# A minibinder against a DUF2845 domain-containing protein

The target, from Chitinivorax and possibly one domain of the full protein: MLFWFMTTASCLAADITDTAADFRAMRQRHGHFDGGPWQPALDQWQGKKHQAMQKLARHVWQQRLGTAQVRQLMGEPDELIRPDMPMYSAQIQHSNWQGQPAGELWLYNWRGKHDRLVLAMGQGRVVATGWQNAWE

The starting binder, 93 residues long: NSLSEEELEEYREMLIEAAEENPDGNVVLEEPILLPSMEAARQFLSVVYQVSDELKAKTGITVLYRIEIILDSGRSWELEIKGSTLTVLRVRN

Predicted structure:
Amino acid sequence: MLFWFMTTASCLAADITDTAADFRAMRQRHGHFDGGPWQPALDQWQGKKHQAMQKLARHVWQQRLGTAQVRQLMGEPDELIRPDMPMYSAQIQHSNWQGQPAGELWLYNWRGKHDRLVLAMGQGRVVATGWQNAWE
Amino acid sequence: NSLSEEELEEYREMLIEAAEENPDGNVVLEEPILLPSMEAARQFLSVVYQVSDELKAKTGITVLYRIEIILDSGRSWELEIKGSTLTVLRVRN
């Protein structure tokens, strides 16, 4: 009789790959904040898109992923802010950070510009993650 | 500390009625919305967004709601909501 074991690393890798694919698909849909109607998966607090983005944010930061890896998982950012841009300091101040932000800011919309995930790309890797929420 | 389905439906009906009473699409809720928690506030705002979608589909008007929210904790916000745009007019912690 053969015993087979799934490794923990193998299960986690498949899980984040599926989460990333779900996020990339959901970014193409238009919910309340993108000219469409309210859709629980896209617009609900802790809905599928929100949870996927939180999981991806944790993963890319914990693994210190580089720019190419982040693009492969999450696609192009909705907005990129370089340190020499005048709005950079305000974007740092308006985000609740894990880690020490440095370098370019890559913004990924959860619910349009109402709520956004921010990745700080210091020396070509994720060194911090933060959230911008319109009222909380 | 979440809102029940019955409470959400009551808020939905209240928001629709307020918009019907204000045909110019500017609705200032005169009474603050008292809510037990942030979770309840998130549920309430979800209803505001959904009612806004429904009213725009039916009438073509994007309603502006001005709403004060006060939590049991004492935290409060005065908000303006027009479609998908939320503006914080005042915050008290």

The site lies mostly on target loops rich in aromatic residues. The binder's second helix runs from target Trp135 and Glu136, past Trp45, to Trp38, His32 and Phe33. Its fourth and fifth strands also meet Trp135, and the loop between them reaches His32.

All structures and binding effects here are computed with a model, not measured. Each trial alters the best design so far, called the incumbent, and is compared with it.

## The second helix and its neighbours

Trial 1 changes alanine 41 to valine, arginine 42 to tyrosine and glycine 83 to tyrosine, leaving the binder's predicted hold far looser. On the helix, Val41 still meets target Trp135, while Tyr42 trades a salt bridge with target Glu136 for hydrogen bonds to it and Asn133. In the loop, Tyr83 adds packing against target His32. Binder Trp77 loses its hydrogen bond to the Trp135 backbone. The lost polar contacts may matter, but no single replacement can be blamed.

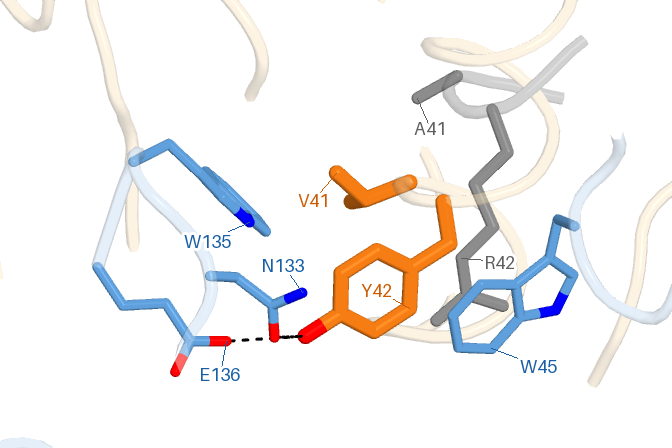
Arginine 42 to tyrosine and alanine 41 to valine, with old side chains gray, new ones orange, and target Trp45, Asn133, Trp135 and Glu136 blue. Dashes in these pictures mark polar contacts in a single prediction; the text counts only contacts that most of the models share.

With glutamine 50 to histidine, in trial 2, the binder is expected to bind far less avidly. Gln50 lies against target Trp38, whereas the variant cannot be placed reliably on the target. A rigid ring may fit here less well than a flexible amide.

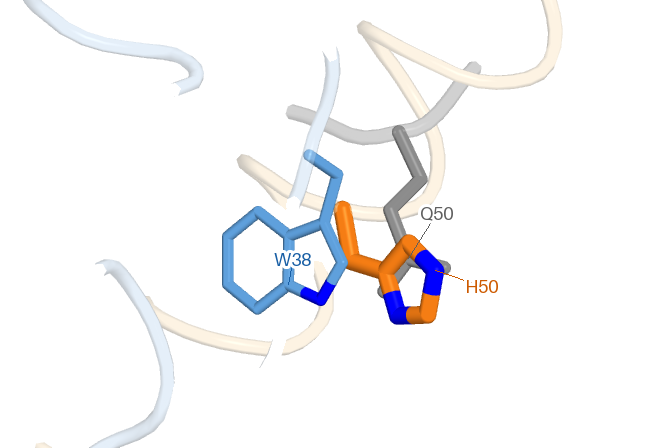
Glutamine 50 to histidine, beside target Trp38.

Following aspartate 53 to serine, in trial 3, the target is predicted to be bound far worse. Asp53 hydrogen bonds to target His32 and the backbone of Trp38. Serine is shorter and uncharged, and the starting interface may be unable to spare what aspartate supplies, though no dependable pose is available to check this.

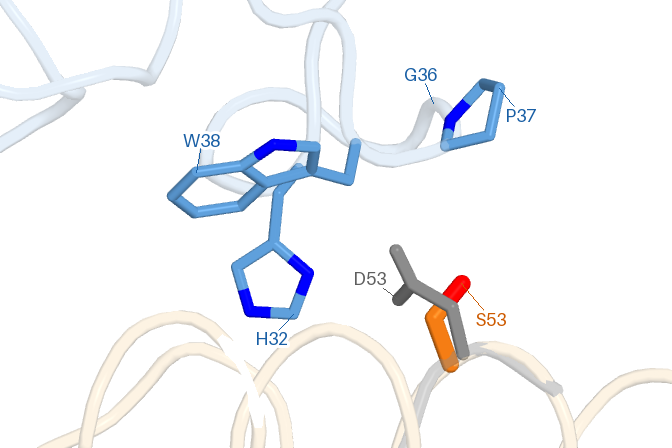
Aspartate 53 to serine, laid onto the earlier pose near target His32, Pro37 and Trp38.

Trial 4 combines arginine 42 to glutamate, glutamine 50 to tyrosine and leucine 86 to valine, and its modelled binding falls far below the incumbent's. Glutamate would put a negative charge beside target Glu136, tyrosine would add bulk at Trp38, and valine would shorten the fifth strand's reach toward Trp135. With the placement uncertain, any could be responsible.

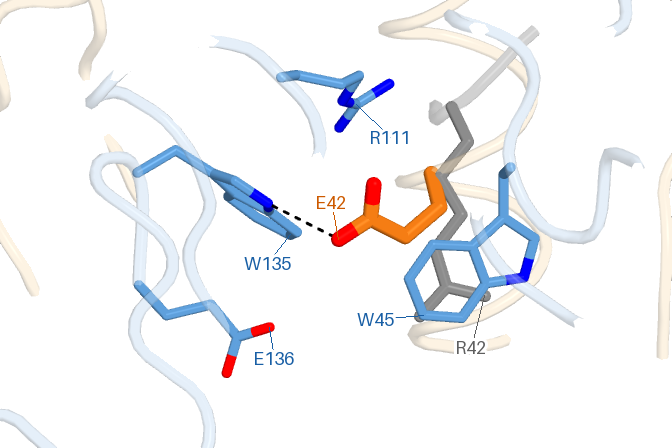
Arginine 42 to glutamate, with target Trp45, Arg111, Trp135 and Glu136.

In trial 5, aspartate 53 to tyrosine makes for a far worse predicted binder. No convincing pose emerges. A large ring plausibly cannot reproduce aspartate's close hydrogen bonding to the target backbone at Trp38.

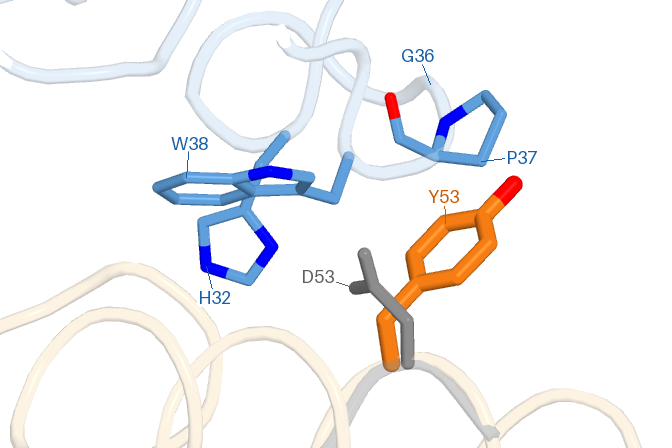
Aspartate 53 to tyrosine, laid onto the earlier pose near target His32, Pro37 and Trp38.

Trial 6 alters arginine 42 to tyrosine, serine 46 to leucine and tryptophan 77 to phenylalanine. The computed grip is greatly loosened. The new contacts are uncertain, but tyrosine cannot keep the salt bridge to target Glu136, leucine needs more room beside Trp38, and phenylalanine has no ring NH to offer the Trp135 backbone.

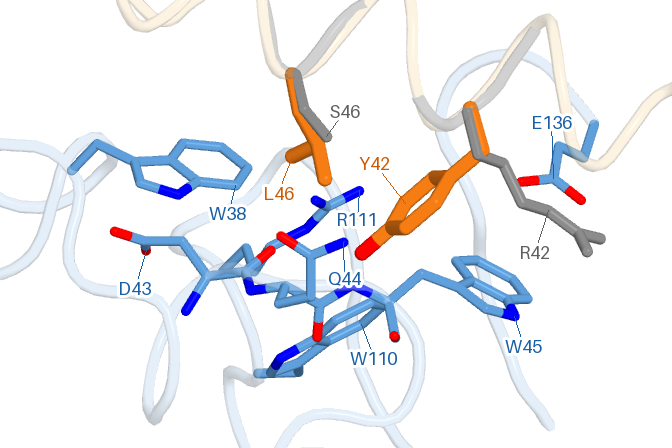
Arginine 42 to tyrosine and serine 46 to leucine, laid onto the earlier pose near target Trp38, Trp45, Arg111 and Glu136.

Trial 7 changes arginine 42 to lysine, glutamine 50 to tyrosine and glycine 83 to asparagine, leaving the predicted hold much looser. The variant has no trustworthy pose. Lysine keeps the positive charge that faced target Glu136, so that charge does not suffice when the residues meeting Trp38 and His32 also change. The starting design remains the incumbent.

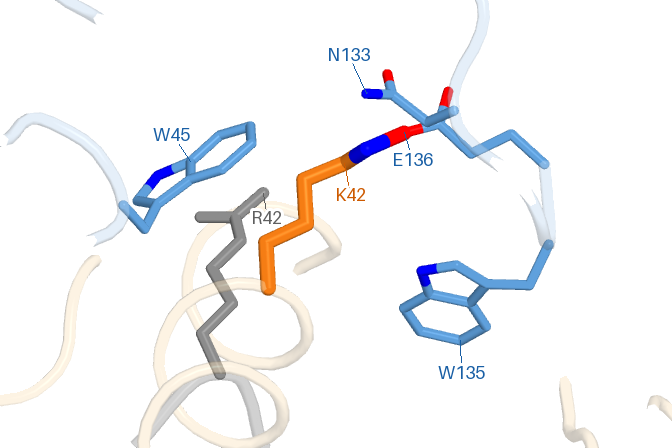
Arginine 42 to lysine, with target Trp45, Asn133, Trp135 and Glu136.

## Around target Trp45, Trp135 and Glu136

With methionine 38 to lysine, serine 52 to glutamine and valine 88 to isoleucine, in trial 8, the binder is expected to bind more avidly. Met38 rested against target Trp135 and Glu136, while Lys38 forms a salt bridge with Glu136. Further along the helix, Gln52 only grazes target His32. On the fifth strand, Ile88 keeps the contact with Trp135 using a larger hydrophobic side chain. Charge pairing or fuller packing could explain the gain, and all three replacements are carried forward.

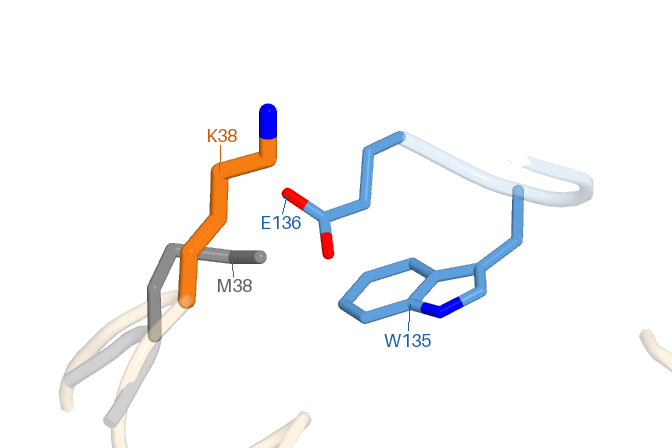
Methionine 38 to lysine, beside target Trp135 and Glu136.

Following serine 46 to aspartate, in trial 9, the target is predicted to be bound better than by the incumbent. This mid-helix position still lies against target Trp38, but now adds a hydrogen bond to the Trp45 backbone and a salt bridge with Arg111. A carboxylate can accept a backbone NH while pairing with a positive side chain, so it probably satisfies partners that serine left unused. Asp46 joins the incumbent.

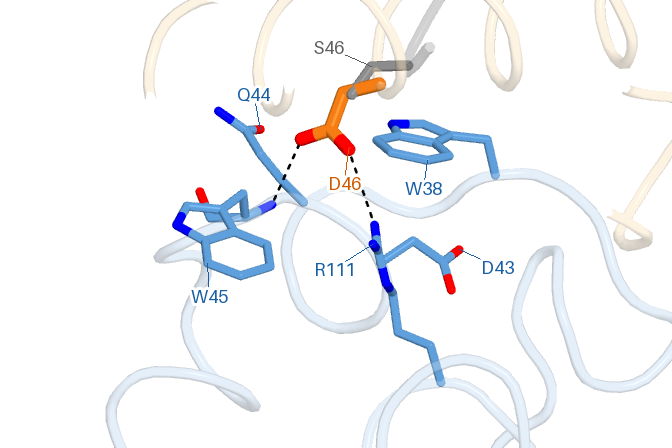
Serine 46 to aspartate, with target Trp38, Gln44, Trp45 and Arg111.

In trial 10, the arginine 42 to histidine variant parallels the incumbent in modelled binding. His42 stays against target Trp45, adds packing with Trp135 and Glu136, and replaces the Glu136 salt bridge with a hydrogen bond. Binder Lys38, whose bridge to Glu136 comes and goes between designs, forms it here and may compensate. Arg42 stays.

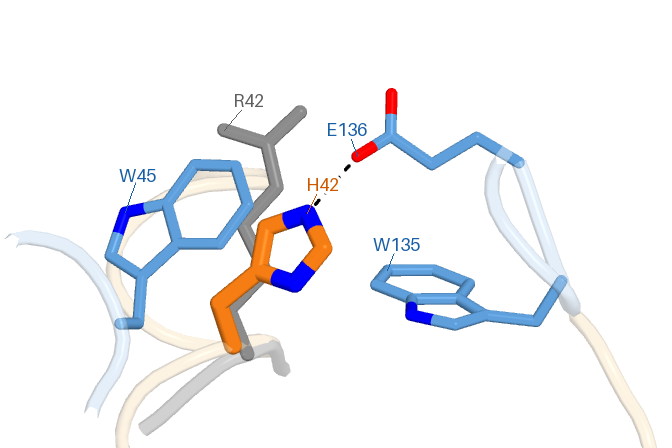
Arginine 42 to histidine, with target Trp45, Trp135 and Glu136.

In trial 11, arginine 75 to glutamate makes for an essentially unchanged binder in the prediction. Arg75, on the fourth strand, only brushes target Glu136, and Glu75 has no steady partner. The position seems too peripheral for even a charge reversal to matter, and the replacement is not kept.

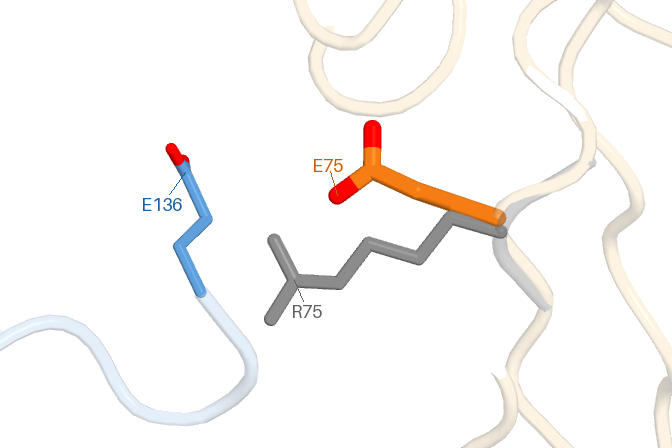
Arginine 75 to glutamate, near target Glu136.

## The Trp38 loop and the binder's strands

Trial 12 alters arginine 42 to histidine, aspartate 53 to serine and serine 84 to glycine. The computed grip stays about as it was. His42 lies against target Trp45 and Trp135, leaving Glu136 to binder Lys38. Ser53 keeps the hydrogen bond to the Trp38 backbone but lets go of His32, and Gly84 gives up most of serine's packing against target His32 and Phe33. A neutral total can hide opposing effects. The incumbent stands.

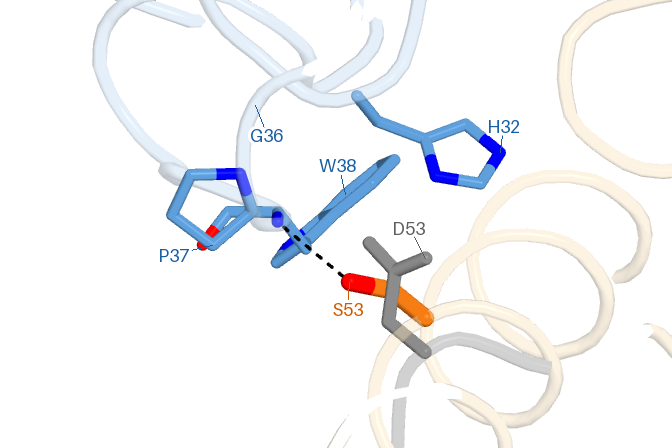
Aspartate 53 to serine, with target His32, Gly36, Pro37 and Trp38.

In trial 13, aspartate 53 to histidine leaves the predicted hold looser than the incumbent's. His53 leans on target Pro37 and Trp38 but loses the hydrogen bonds to His32 and the Trp38 backbone. Ring packing appears a poor substitute for hydrogen bonding here, which agrees with the tyrosine result.

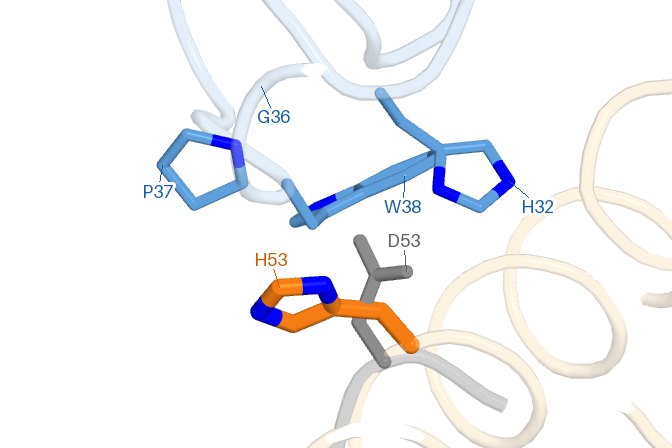
Aspartate 53 to histidine, with target His32, Gly36, Pro37 and Trp38.

With aspartate 46 to glutamate, leucine 86 to phenylalanine and isoleucine 88 to arginine, in trial 14, the binder is expected to bind less avidly. Glu46 preserves aspartate's contacts and reaches target Gln44. Phe86 and Arg88 both stay on Trp135, the first adding packing with target His114 and Ala134, the second a hydrogen bond to the Ala134 backbone. These richer contacts do not explain the loss, and the replacements are dropped.

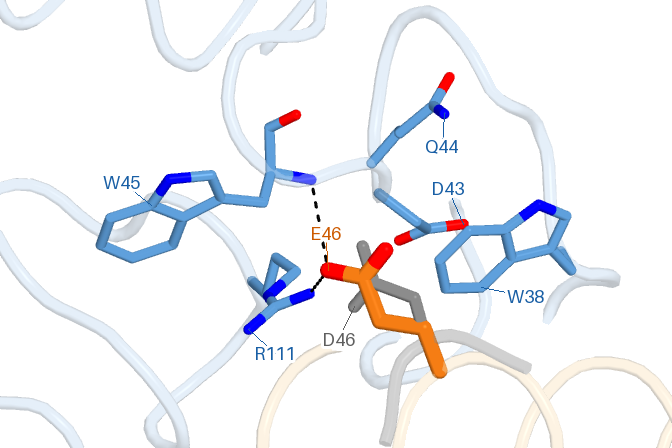
Aspartate 46 to glutamate, with target Trp38, Gln44, Trp45 and Arg111.

Following aspartate 53 to serine alone, in trial 15, the target is predicted to be bound better, and Ser53 is carried forward. It gives up target His32, keeps the hydrogen bond to the Trp38 backbone and settles against Trp38 itself.

The same replacement fared far worse in trial 3, before Lys38, Asp46, Gln52 and Ile88 were present. Perhaps Asp46 now anchors the helix well enough to make this bond to His32 dispensable, although no trial isolates that link. The result also suggests that His42, Gly84 or both offset serine's benefit in trial 12.

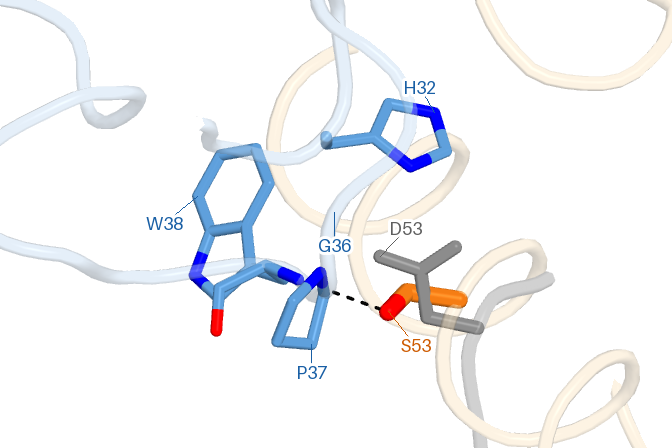
Aspartate 53 to serine, beside target His32, Gly36, Pro37 and Trp38.

## Beside target Glu136

In trial 16, the arginine 75 to lysine variant roughly matches the incumbent's modelled binding. Lysine keeps the charge but loses the glancing contact with target Glu136. As with glutamate, the position appears to contribute little, and Arg75 stays.

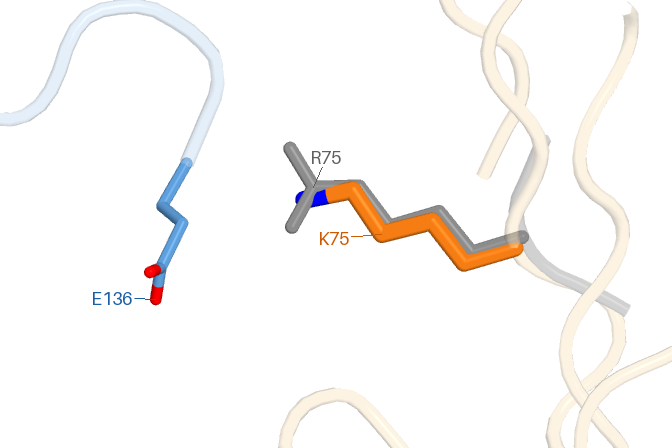
Arginine 75 to lysine, near target Glu136.

In trial 17, lysine 38 to threonine makes for a binder of about the same predicted strength. In this incumbent Lys38 only skims target Trp135 and Glu136, and Thr38 skims Trp135 alone. Lys38 is retained, but it seems dispensable here, which cautions against crediting it with the gain in trial 8.

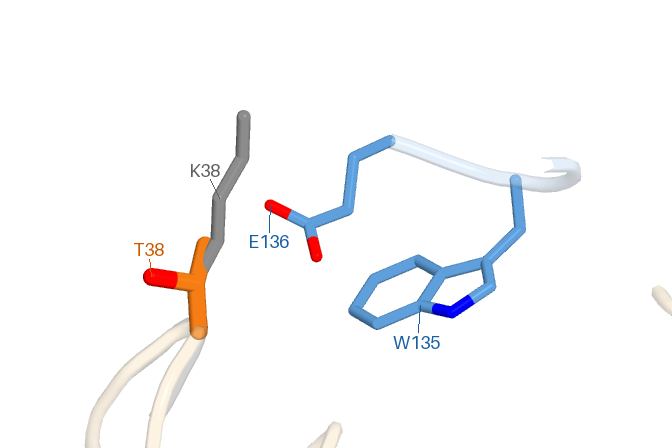
Lysine 38 to threonine, beside target Trp135 and Glu136.

## The whole interface

The best design is that of trial 15, predicted to bind far better than the start. It carries Lys38, Asp46, Gln52, Ser53 and Ile88.

Its sequence: NSLSEEELEEYREMLIEAAEENPDGNVVLEEPILLPSKEAARQFLDVVYQVQSELKAKTGITVLYRIEIILDSGRSWELEIKGSTLTILRVRN

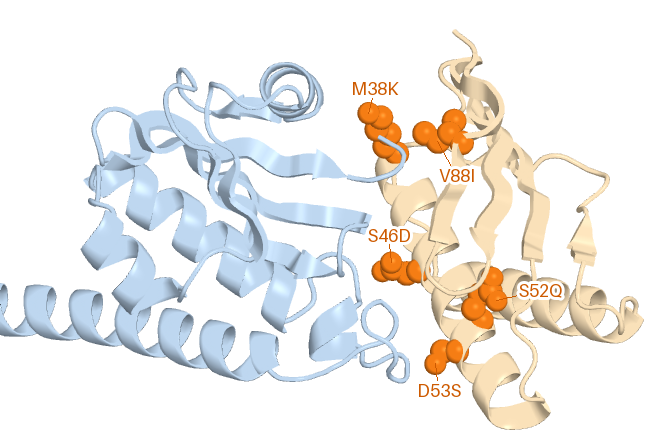
The final complex, with the target pale blue, the binder pale orange and side chains that differ from the start as orange spheres.

The predictions favor a hydrophobic surround for target Trp135, built from binder Ala41, Leu45, Trp77, Leu86 and Ile88, with Trp77 also bonding to its backbone. Across the site, binder Tyr49 lies among target His32, Phe33, Trp38 and His114, supported by Gly83 and Ser84. Most of these positions were never varied alone, so their roles are inferred from contacts.

Along the helix, the predictions favor aspartate at 46, engaging target Arg111 and the Trp45 backbone, and glutamine at 50 against Trp38. Position 53 suits a small side chain that hydrogen bonds to the Trp38 backbone, with serine preferred only once the other replacements are in place. At 42, arginine pairs with target Glu136 and histidine is tolerated, while positions 38 and 75 appear permissive.

The predictions disfavor histidine or tyrosine at 53 and histidine at 50. Tyrosine at 42 or 50, glutamate at 42, larger residues at 83, and phenylalanine at 86 with arginine at 88 also warrant caution, though they fared poorly in combinations and were never tried alone.